# Designing a nanobody against a heavy-metal-associated domain

The target is a heavy-metal-associated domain-containing protein from Leptothrix ochracea.

Target sequence: MTALIELTLPDMNCGHCVATITRVLTEQDPEARIEPDLTTKRVRFTTQLNEASLRSLLDDEGFTPA

Starting nanobody, numbered sequentially along the chain: QVQLQESGGGLVAAGGSLRLSCAASGNISSIDYMGWYRQAPGKERELVASIIRLDVTLYADSVKGRFTISRDNAKNTVYLAMASLKPEDTAVYYCAAFALIRGSSGRGSHEFIDYWGQGTQVTVSS

Every structure and binding outcome here comes from computation rather than experiment.

## The CDR loops along the target's His16 helix

Do Y33E and S109N together tend to improve binding or spoil it?

Prediction: They tend to improve it, and this mutant becomes the current lead. In CDR1, Tyr33 lies against the target's Gly15, His16 and Ala19. Glu33 gives up that packing but still hydrogen-bonds to His16. Binder position 109 makes no lasting contact as either serine or asparagine, though its neighbor His110 gains contacts with target Glu61, and binder Leu100 reaches target Thr20. Neither mutation can take the credit alone.

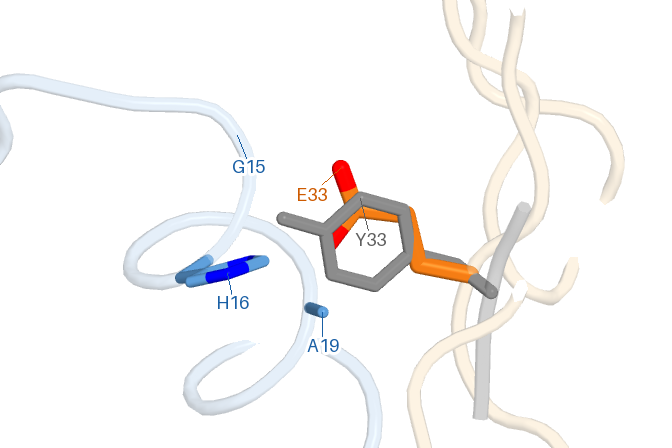
Y33E beside target Gly15, His16 and Ala19, with the old side chain gray, the new one orange and the target's residues blue. The close-ups each come from a single predicted structure, whose polar contacts are dashed; a bond that most other predictions lack is treated as absent in the text.

Is the binder improved by I52P?

Prediction: It appears not; binding worsens. Ile52 in CDR2 covers the target's Gly15, Val18 and Ala19, whereas proline only grazes Val18. Its short, closed ring probably cannot fill this nonpolar patch, so isoleucine stays.

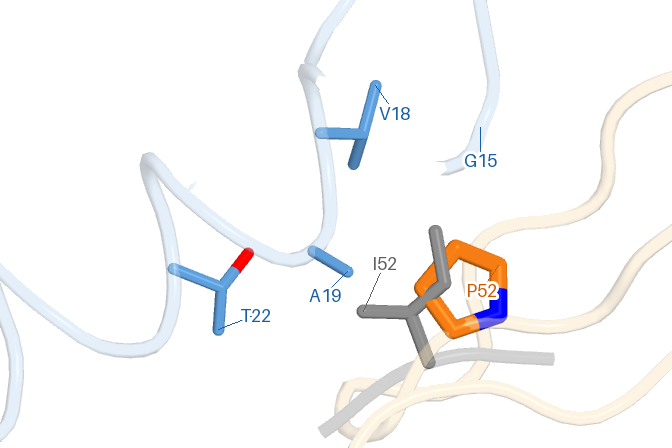
I52P beside target Gly15, Val18, Ala19 and Thr22.

With L58Q, is binding tightened or loosened?

Prediction: Seemingly neither, and the current lead stands. Glutamine keeps leucine's contact with target Leu38 and adds a hydrogen bond to the backbone of target Gly15. Packing elsewhere is both gained and lost, which may cancel any benefit from the new bond.

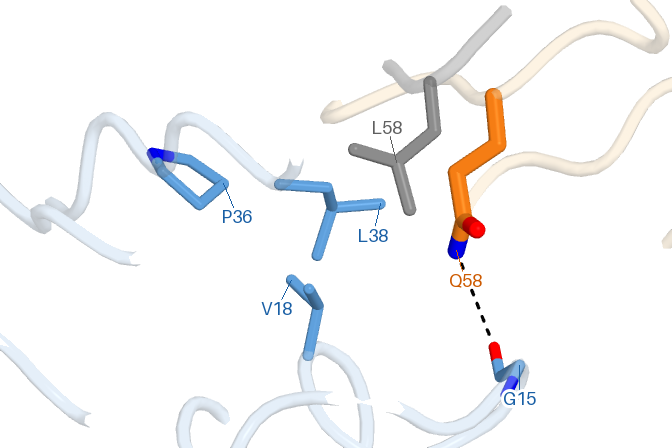
L58Q with target Gly15, Val18, Pro36 and Leu38.

Will R53H let the binder engage the target more strongly?

Prediction: No, about as strongly, so arginine stays. Arg53 in CDR2 rests against the target's Arg23, bringing positive charges together. Histidine lies against target Thr22 and Thr26 instead, apparently an even trade despite the relief from repulsion.

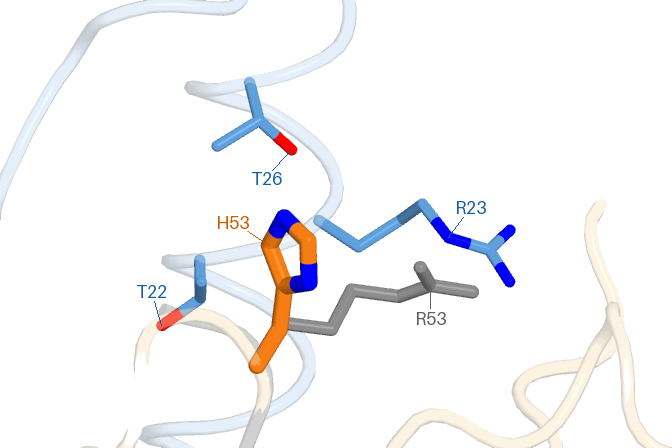
R53H near target Thr22, Arg23 and Thr26.

Should we expect I31F to leave binding intact, or change it?

Prediction: Change it, for the better, and Phe31 joins the current lead. Neither side chain at this CDR1 position holds a contact with the target, and binder Leu54 loses touch with target Thr26. The contacts do not explain the gain.

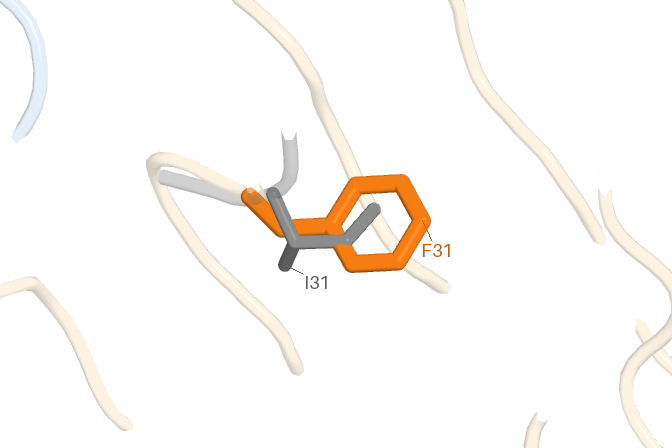
I31F, with no target residue near enough to be drawn.

Does R53I tend to improve binding or spoil it?

Prediction: It tends to spoil it, and the mutant is set aside. Isoleucine exchanges arginine's contact with target Arg23 for one with Thr22. Histidine also leaves Arg23, but without penalty, so this position may prefer a polar side chain or need more reach than isoleucine offers.

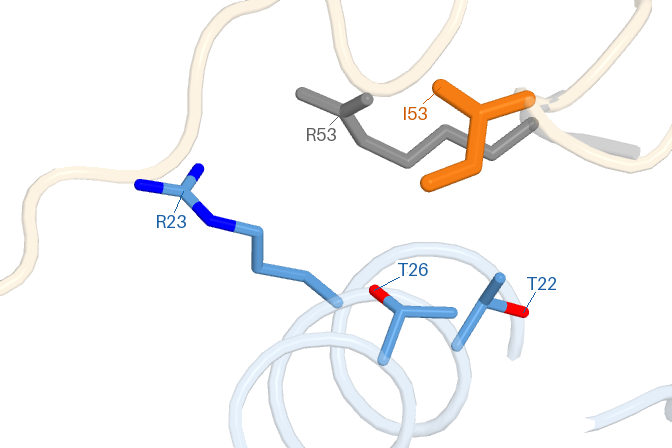
R53I near target Thr22, Arg23 and Thr26.

## CDR3 and the target surface from His16 to Glu61

Is the binder improved by H110V?

Prediction: It appears not; binding worsens. The binder's His110 sits against target Thr20, Glu61 and Phe63 and hydrogen-bonds to both the backbone and side chain of Glu61. Valine retains only Thr20. Its smaller size and lack of polar atoms probably account for the loss, and histidine stays.

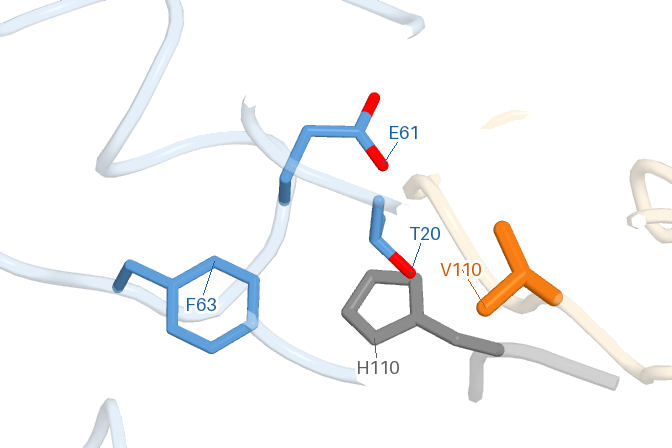
H110V among target Thr20, Glu61 and Phe63.

With F112Y, is binding tightened or loosened?

Prediction: Loosened, by the look of it, so the current lead is unchanged. The binder's Phe112 spans target His16 and Ala19, but tyrosine keeps only His16, and binder His110 stops packing against target Glu61. The added hydroxyl may shift a ring that already fits closely.

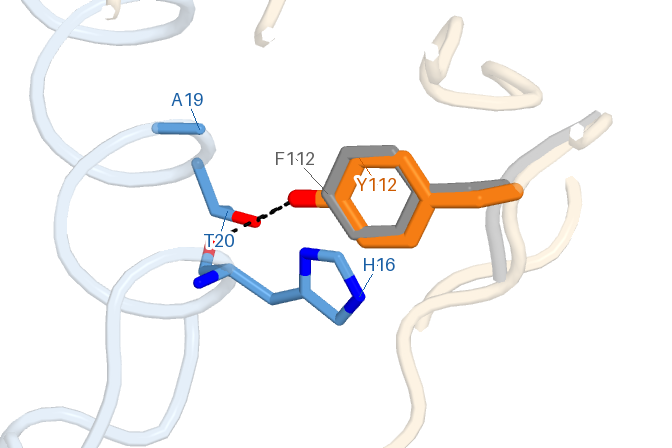
F112Y beside target His16, Ala19 and Thr20.

Will G106F let the binder engage the target more strongly?

Prediction: No, about as strongly, and glycine stays. Neither residue makes a persistent contact from this part of CDR3, although binder Leu54 regains target Thr26. A large hydrophobic ring seems to add little here without a surface to rest on.

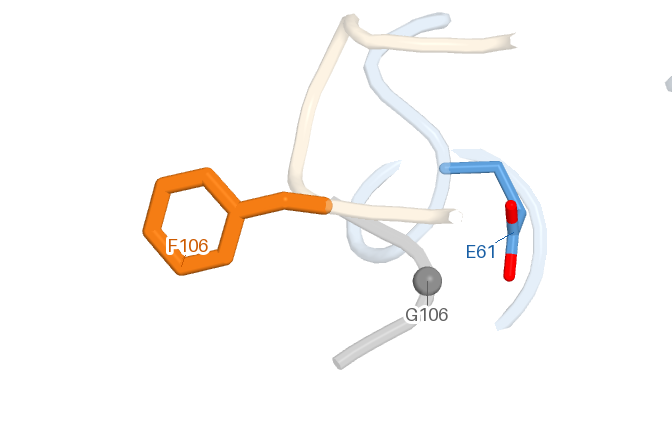
G106F with target Glu61.

Should we expect E33K with L100Y to leave binding intact, or change it?

Prediction: Change it, much for the worse, and both are dropped. In the current lead, Glu33 touches target Gly15 and hydrogen-bonds to His16, while binder Leu100 lies against target Thr20 and Arg23. The mutant cannot be placed reliably on the target, so its contacts are unknown. The charge reversal, the bulkier ring or both could be responsible.

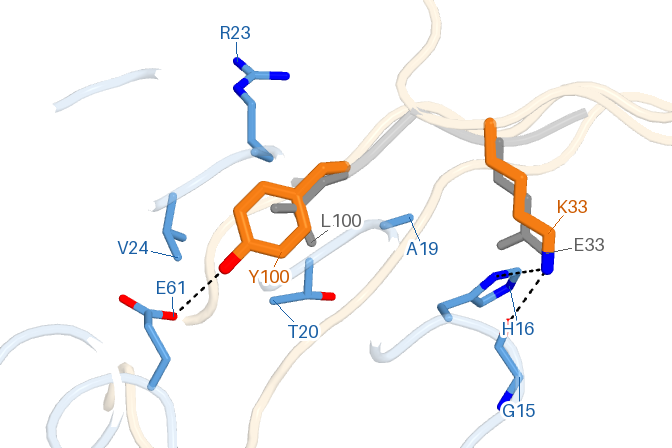
E33K and L100Y with target residues including Gly15, His16, Thr20 and Arg23.

Does F112L tend to improve binding or spoil it?

Prediction: It tends to spoil it badly, so phenylalanine stays. Leucine still meets target His16 but misses Ala19. Binder His110 also loses its packing against target Glu61 and Phe63 and its bond to the Glu61 backbone. The phenyl ring may therefore help position the neighboring stretch of CDR3.

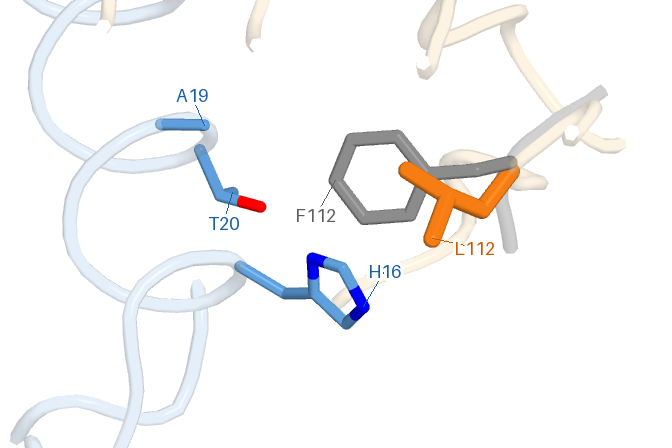
F112L beside target His16, Ala19 and Thr20.

Is the binder improved by L100D together with F112Y?

Prediction: It appears not; binding worsens greatly, and the pair is discarded. No dependable bound arrangement emerges. F112Y alone is less damaging in the same lead, which suggests that Asp100 adds harm. Although the target's Arg23 offers an opposite charge, a short carboxylate may be a poor substitute for leucine's packing against Thr20 and Arg23.

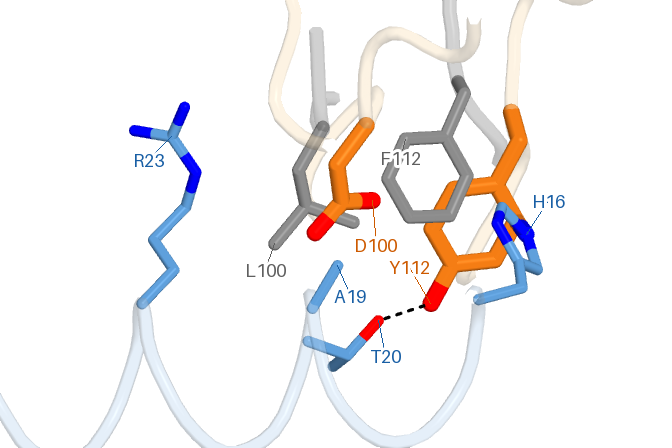
L100D and F112Y with target His16, Ala19, Thr20 and Arg23.

## The CDR2 and CDR3 sides of the interface

With I52L, is binding tightened or loosened?

Prediction: Tightened, by the look of it, and this mutant becomes the current lead. Leucine keeps target Val18 and Ala19 and exchanges Gly15 for Thr22. Its neighbors adjust too: binder Leu54 moves from target Thr22 to Leu25 and Ala32, and binder Val56 picks up Thr22. Binder Glu33 and Leu58 let go of target Gly15 and Leu38, respectively. Moving the side chain's branch point seems to seat CDR2 better overall.

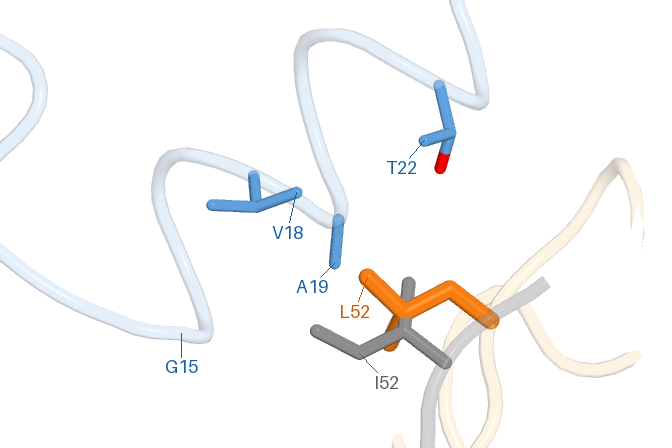
I52L beside target Gly15, Val18, Ala19 and Thr22.

Will G108H let the binder engage the target more strongly?

Prediction: No, about as strongly, and it is not carried forward. Gly108 in CDR3 only brushes the target's Glu61 and Gly62. Histidine leans on target Asp60 and hydrogen-bonds to its backbone, but these contacts may only repay the cost of displacing water and ordering the loop.

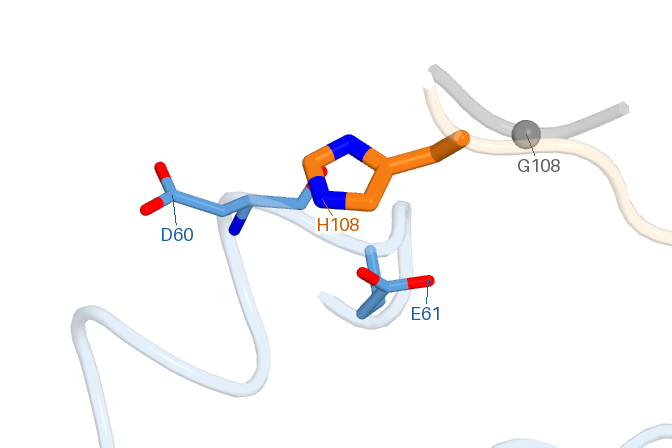
G108H near target Asp60 and Glu61, with the old binder laid onto the new pose.

Should we expect F112E to leave binding intact, or change it?

Prediction: Change it, much for the worse, so the current lead stands. Glutamate scarcely reaches target His16 and loses Ala19, and some CDR2 packing against target Thr22 and Leu25 is disturbed. Tyrosine, leucine and glutamate all forfeit Ala19, suggesting that this spot needs phenylalanine's shape as well as its nonpolar surface.

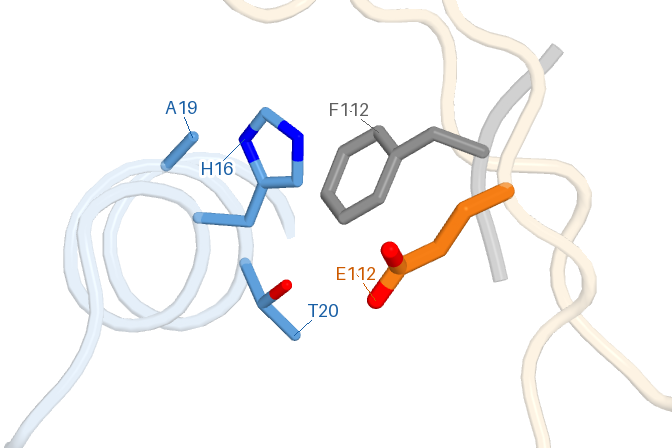
F112E beside target His16, Ala19 and Thr20.

Do R53Y and L58Y together tend to improve binding or spoil it?

Prediction: They tend to spoil it severely, and neither is kept. In the current lead, Arg53 lies along target Thr22, Arg23 and Thr26, while binder Leu58 covers target Gly15 and Val18. The rings may crowd CDR2, but the mutant's placement is too uncertain to tell, and neither mutation is tested alone.

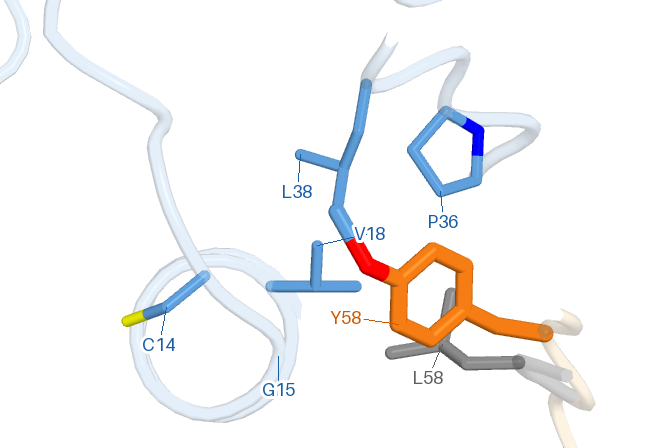
L58Y with target Cys14, Gly15, Val18, Pro36 and Leu38.

Is the binder improved by R53W with L100Q?

Prediction: It appears not; binding worsens sharply, and the current lead remains. The binder's Arg53 and Leu100 both touch target Arg23. A bulky indole and a polar amide could each upset that packing, but there is no trustworthy model of this complex, and their effects cannot be separated.

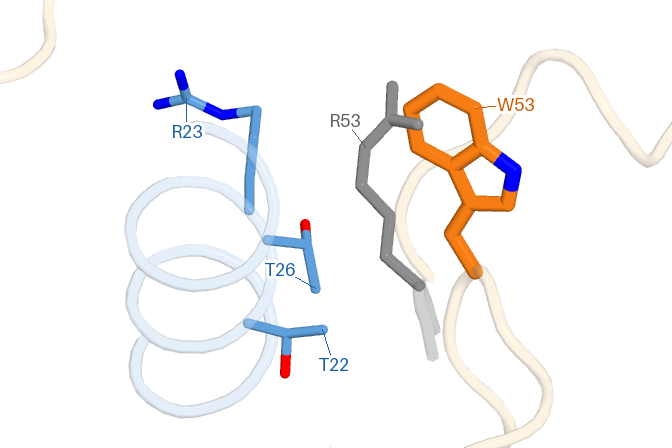
R53W near target Thr22, Arg23 and Thr26.

## The whole interface

The best design carries I31F, Y33E, I52L and S109N. It is predicted to bind far better than the starting nanobody, with moderate confidence in the modelled interface.

Final sequence: QVQLQESGGGLVAAGGSLRLSCAASGNISSFDEMGWYRQAPGKERELVASILRLDVTLYADSVKGRFTISRDNAKNTVYLAMASLKPEDTAVYYCAAFALIRGSSGRGNHEFIDYWGQGTQVTVSS

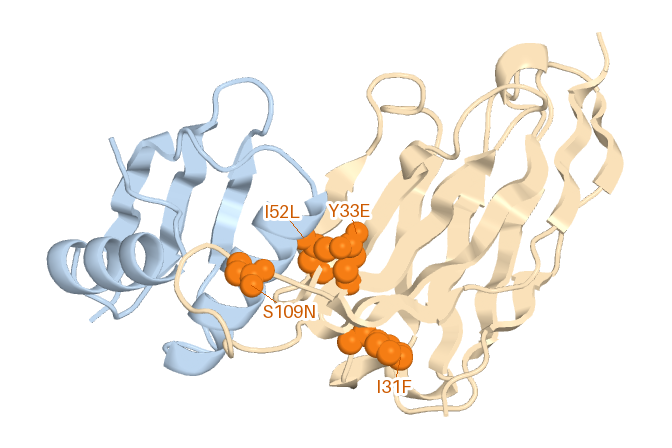
The final complex, with the target pale blue, the binder pale orange and the side chains that differ from the start as orange spheres.

What does this target want from a binder? The predictions favor closely fitted nonpolar side chains along its His16 helix: leucine at binder position 52 against target Val18, Ala19 and Thr22, and phenylalanine at 112 against target His16 and Ala19. They also favor histidine at 110, which both packs against target Thr20 and Phe63 and hydrogen-bonds to Glu61.

Around these, the best model has binder Leu100 against target Arg23, and position 53 accepts arginine or, in an earlier lead, histidine. Salt bridges, untested by mutation, join binder Asp32 to target Arg23, binder Arg102 to target Glu27 and Glu61, and binder Arg107 to target Asp59. The binder's Phe31 is favored for no evident reason, and Glu33 and Asn109 are supported only as a pair.

The predictions argue against proline at 52, isoleucine at 53, valine at 110, and tyrosine, leucine or glutamate at 112. They also disfavor the double mutants that replace Leu100 or put a large aromatic at 53. New hydrogen bonds from positions 58 and 108 bring no predicted gain, so preserving the fit against the helix appears to matter more than adding contacts around it.